User: The target is a bacterial kinesin light chain, possibly just one domain of it, and the binder is a nanobody.

Target sequence: MAETLRAQGDLDGARRFQENVLEVRRRVLGEEHPNTLTSMNNLASTLKAQGDLEGARELIEKALEVRRRVLGEKHPNTTSSQWNLLQTLIAQKETAAANTLKTELAWLRAADPTRLSAGQKKIRSMLGFDDED

Starting nanobody: EVQLVESGGGLVQAGGFLRLSCELRGSVSSSDVLAWFRQAPGKEREFVAGMIDGGIKIEFVKGRFTISRDNAKSTVYLQMSSLKPEDTAIYFCARLEDEPGGIFGGSKMYWGRGTQVTVSS

Where does the nanobody sit?

Reply: On a helical surface. All structures and binding effects here come from computation, not from measurement, and numbering runs sequentially along each chain. The nanobody's framework, CDR1 and CDR2 gather around target F17, N20, V21, V24 and R25, while CDR3 stretches past target N42 toward S80 and N84. This design is our first reference for comparison.

User: If we introduce G106V in CDR3, should we expect the binder to improve?

Reply: No, expect no meaningful change. G106 has no consistent partner on the target, and valine only grazes target K122, so the added bulk apparently finds little to do. Binder D98 also loses touch with target T38.

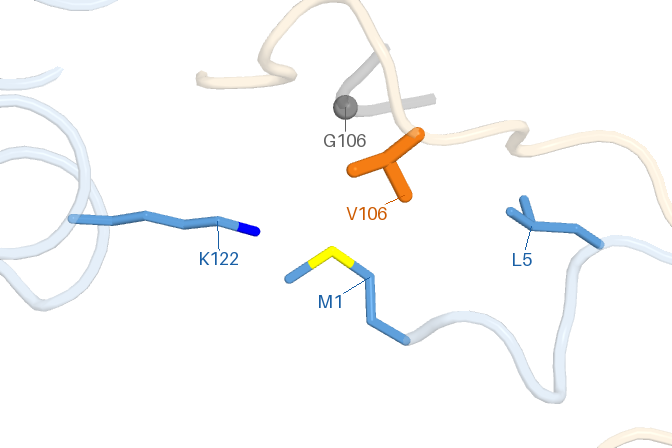
G106V near target M1, L5 and K122, with the old binder overlaid on the new pose, the old side chain gray, the new one orange and target residues blue. The close-ups each come from a single predicted structure, whose polar contacts are dashed; a bond that most other predictions lack is treated as absent in the text.

User: If I56L in CDR2 were the only difference from the reference, would binding remain the same?

Reply: Yes, it is predicted to. Leucine rests against target V28 just as isoleucine does, so this hydrophobic contact seems indifferent to where the side chain branches.

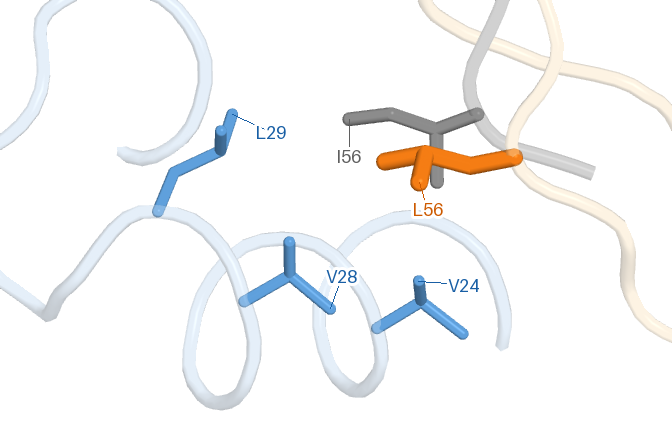
I56L beside target V24, V28 and L29.

User: Claim: the I103V candidate, altered in CDR3, binds better than the reference. Agree or disagree?

Reply: Disagree; it is predicted to be about equal. Isoleucine touches target S80, W83, K122 and I123, while the smaller valine keeps I123 and picks up G119. Nearby backbone hydrogen bonds to target R67 and N84 also go, suggesting some slack at this end of the loop.

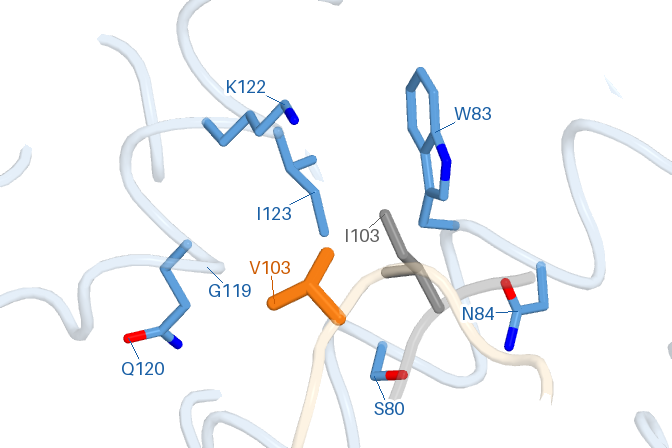
I103V with target S80, W83, G119, K122 and I123 among its neighbors.

User: How would binding shift if the binder took on I56M?

Reply: It would probably not shift. Flexible methionine keeps target V28 and also reaches V24, but the extra hydrophobic contact brings no predicted benefit.

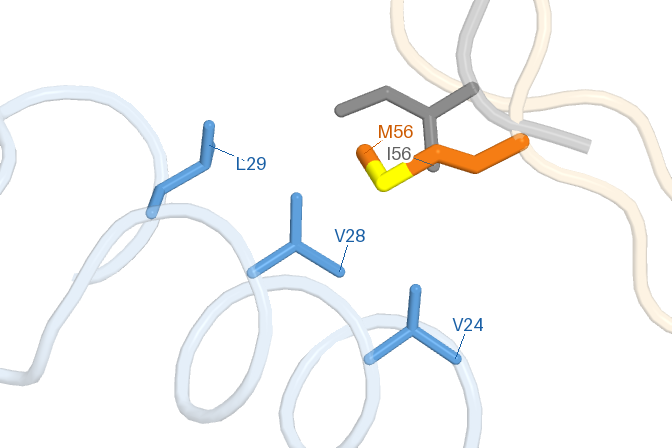
I56M beside target V24, V28 and L29.

User: Should we expect an improvement from F104L in CDR3?

Reply: No, expect about the same binding. Like phenylalanine, leucine lies against target S45, K48, I60 and N84 and keeps the backbone hydrogen bond to N84. It trades Q87 for A44. An aromatic ring appears unnecessary when another sizable hydrophobic group takes its place.

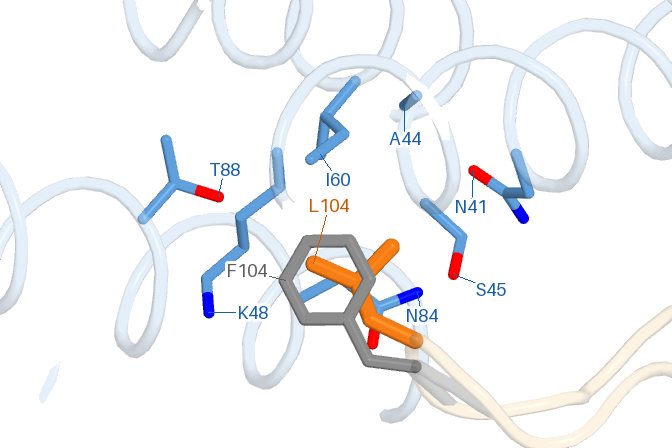
F104L among target residues including A44, S45, K48, I60 and N84.

User: With D53F in CDR2 as the only difference, would binding remain the same?

Reply: No, it is predicted to decrease. Aspartate forms a salt bridge with target R25 and a hydrogen bond with N35. Phenylalanine can form neither and finds no lasting contact of its own, which probably explains the decline. Binder D98 also loses its hydrogen bond to target N42.

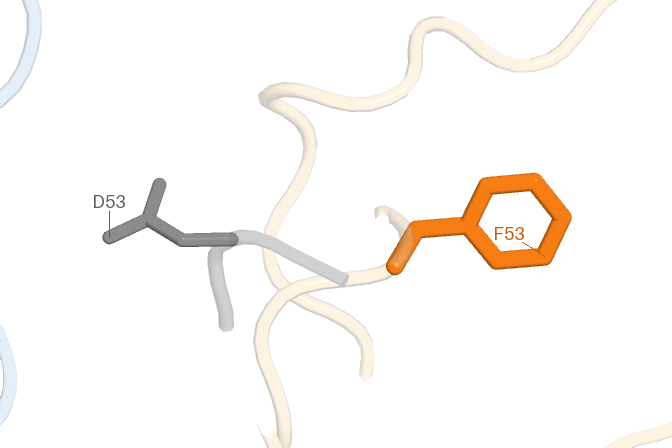
D53F with the old binder overlaid on the new pose and no target residue close enough to draw.

User: Claim: D98E in CDR3 makes a better binder. Agree or disagree?

Reply: Agree, it is predicted to bind better, and this candidate becomes the reference. Both acids form a salt bridge with target R25, touch T38 and hydrogen-bond to N42. Glutamate's extra methylene may let it reach them more comfortably, but the unchanged contacts don't establish that.

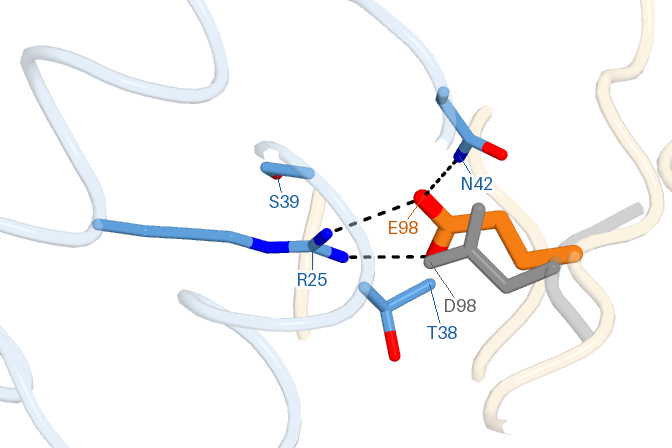
D98E with target R25, T38, S39 and N42.

User: What would V33L in CDR1 do to binding?

Reply: It would probably strengthen it, so V33L joins D98E in the reference. In the D98E design, valine touches only target F17, whereas leucine reaches V21 too, plausibly filling this hydrophobic patch better. The nanobody also repositions and CDR3 contacts rearrange, so the gain may not be purely local.

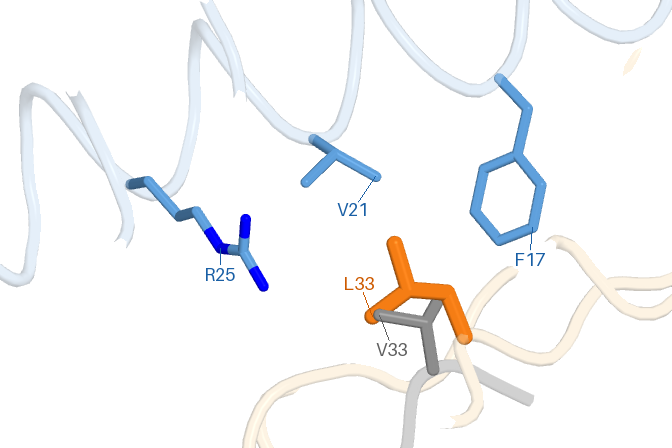
V33L beside target F17, V21 and R25.

User: If we introduce I52N in CDR2, should the binder improve?

Reply: No, expect a decline. Isoleucine covers target V21 and V24, while polar asparagine leaves both and only brushes R25. Neighboring binder D53 loses its salt bridge to R25 as well. A hydrophobic side chain here may both cover the valines and position that acid.

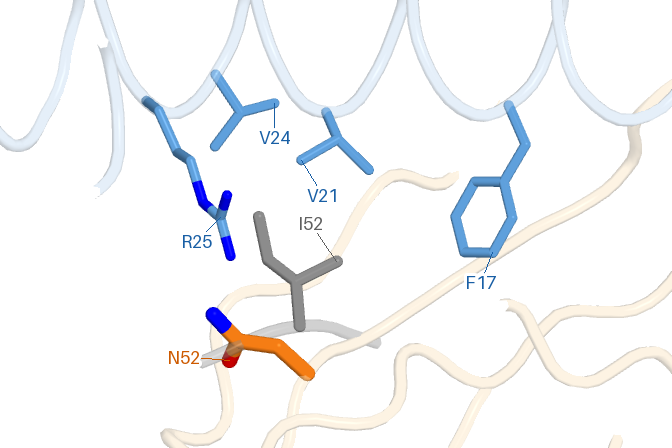
I52N with target F17, V21, V24 and R25.

User: Would binding stay the same with E99D in CDR3?

Reply: Yes, no real difference is predicted. Glutamate only skims target T38 and N42, and the shorter aspartate skims just T38. Neither acid engages the target firmly, which may be why length matters little here.

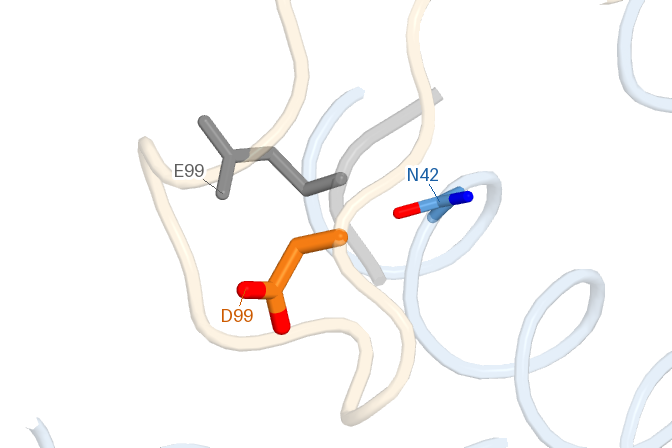
E99D near target N42.

User: Claim: the D53N candidate binds better than the reference. Agree or disagree?

Reply: Disagree; it is predicted to bind worse. Asparagine is about the size of aspartate but neutral, and the salt bridge to target R25 becomes an ordinary hydrogen bond. Together with D53F, this suggests that the negative charge itself matters.

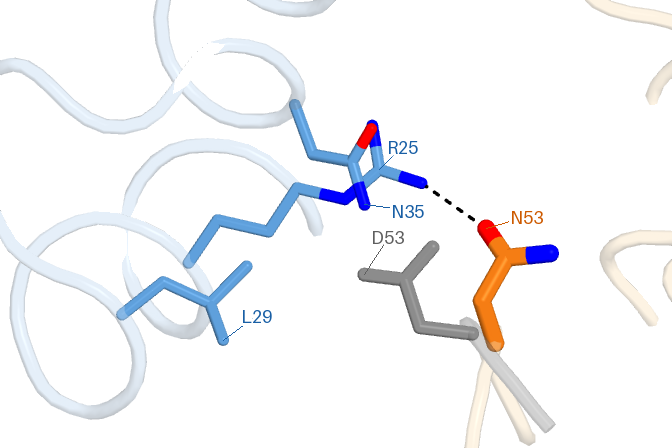
D53N with target R25, L29 and N35.

User: How would binding respond to L96W in CDR3?

Reply: It would probably hold steady. Tryptophan keeps leucine's contacts with target F17 and Q18 and extends to N42. However, the nanobody settles differently and binder E44 loses its salt bridge to target R16, so gains and losses may cancel.

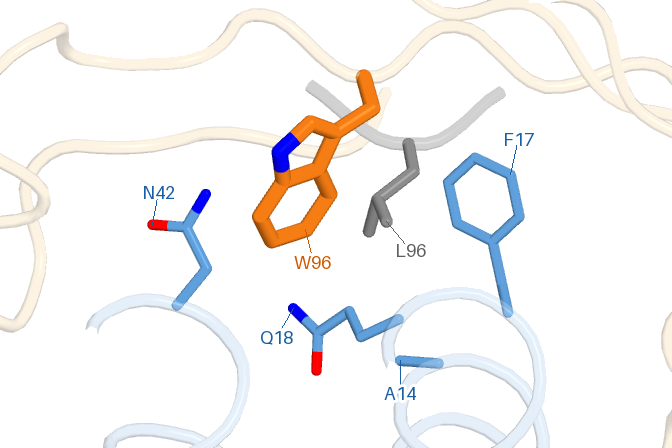
L96W with target A14, F17, Q18 and N42.

User: Should we expect L96I to improve the binder?

Reply: No, expect weaker binding. Isoleucine keeps target F17 but loses Q18. Binder E44 again parts from target R16, this time approaching the like-charged D12, and binder I52 loses target V24. Branching next to the backbone may fit poorly here.

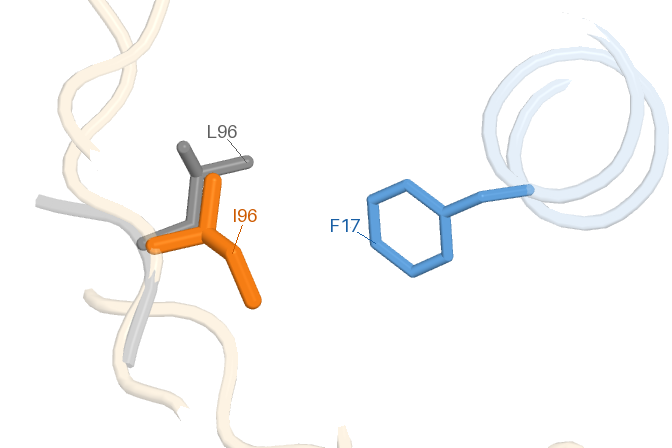
L96I beside target F17, with the old binder overlaid on the new pose.

User: If L34V in CDR1 were the only difference, would binding remain the same?

Reply: No, it is predicted to increase, and the reference now carries D98E/V33L/L34V. Both side chains make only glancing contact with target F17, so local contacts don't explain it. The effect may be indirect, since binder F104 moves from target W83, K122 and I123 to A44, S45 and K48.

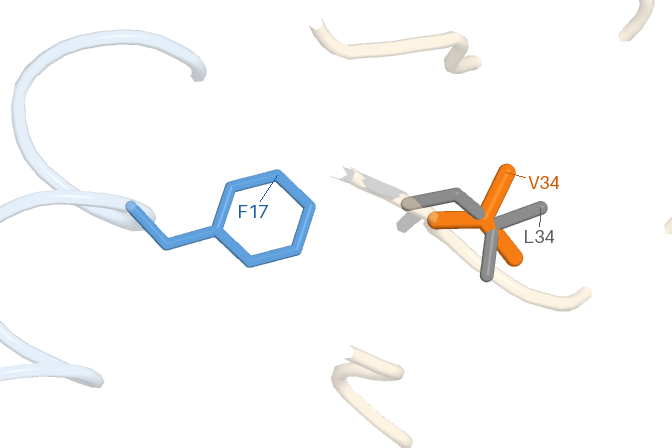
L34V near target F17.

User: Claim: I103G makes a better binder. Agree or disagree?

Reply: Disagree; the prediction is about equal. Isoleucine sits against target S80 and I123, while glycine, with no side chain, merely grazes S80 and N84. Binder F104 shifts toward target W83, K122 and I123, perhaps compensating. As with I103V, bulk here seems dispensable.

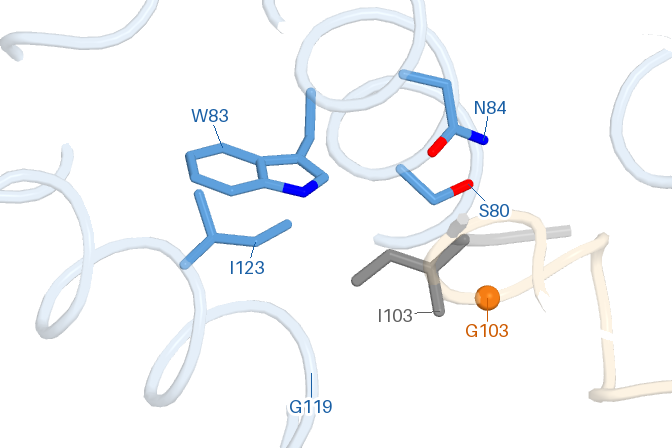
I103G with target S80, W83, N84, G119 and I123.

User: How would binding shift with I56L on the present reference?

Reply: It would probably not shift. Isoleucine now only skirts target V24, V28 and L29, and leucine makes firmer contact with both valines, while binder D53 loses its hydrogen bond to target N35. Once more, added contact at position 56 yields no net predicted gain.

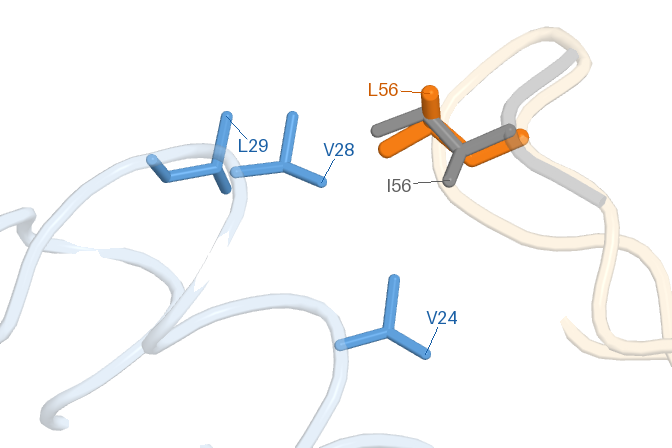
I56L in the updated design, beside target V24, V28 and L29.

User: If we introduce A35V in CDR1, should we expect an improvement?

Reply: No, expect a steep decline. Both side chains touch target F17, but with valine, binder F47 loses target N20, binder I52 loses target V24, and binder F104 loses target A44. The likely reading is that alanine already fills the space, and extra methyl groups disturb the surrounding fit.

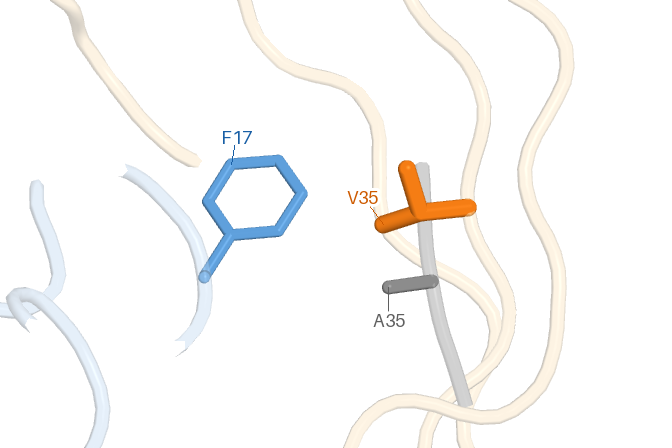
A35V beside target F17.

User: Would binding remain the same with L96M?

Reply: No, it is predicted to decrease. Methionine keeps target F17 and Q18, so its own contacts don't explain the drop, and reaching Q18 is evidently not enough. Farther along the loop, binder F104 leaves target A44, S45 and K48 and picks up M126, which may contribute.

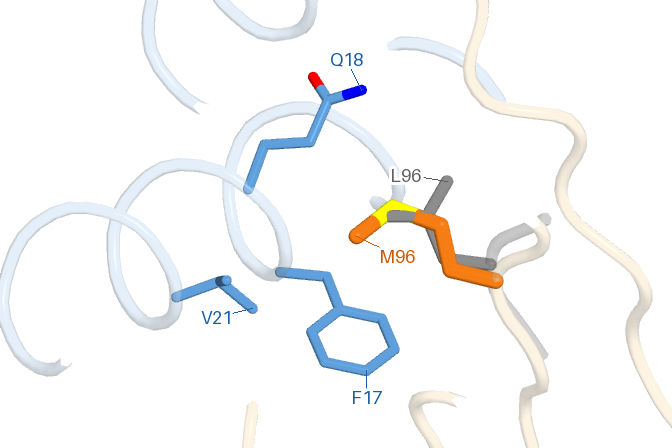
L96M with target F17, Q18 and V21.

User: Which design comes out best overall?

Reply: The one carrying V33L/L34V/D98E. It is predicted to bind far better than the start, with moderate confidence in the modelled interface.

Final nanobody: EVQLVESGGGLVQAGGFLRLSCELRGSVSSSDLVAWFRQAPGKEREFVAGMIDGGIKIEFVKGRFTISRDNAKSTVYLQMSSLKPEDTAIYFCARLEEEPGGIFGGSKMYWGRGTQVTVSS

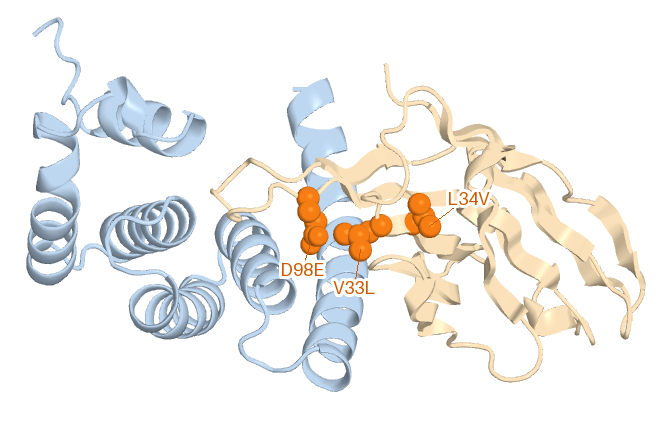
The final complex, with the target pale blue, the binder pale orange and the side chains that differ from the start as orange spheres.

User: What does this target want from a binder?

Reply: The predictions favor a close hydrophobic fit around target F17, supplied by binder L33, A35, F37, F47, L96 and M109, with I52 covering target V21 and V24. Size matters, with leucine preferred to valine at 33, alanine strongly preferred to valine at 35, and valine preferred to leucine at 34, perhaps indirectly.

They also favor acids facing target R25: aspartate at 53, and glutamate at 98, which also hydrogen-bonds to target N42. Beyond that, the CDR3 backbone bonds to target N41, S45, R67 and N84, and either phenylalanine or leucine suits 104. Positions 56, 99, 103 and 106 tolerate the mutations tried, as does 96 with tryptophan.

For predicted binding, the things to avoid are removing the charge at 53, a polar asparagine at 52, isoleucine or methionine at 96, and above all extra bulk at 35.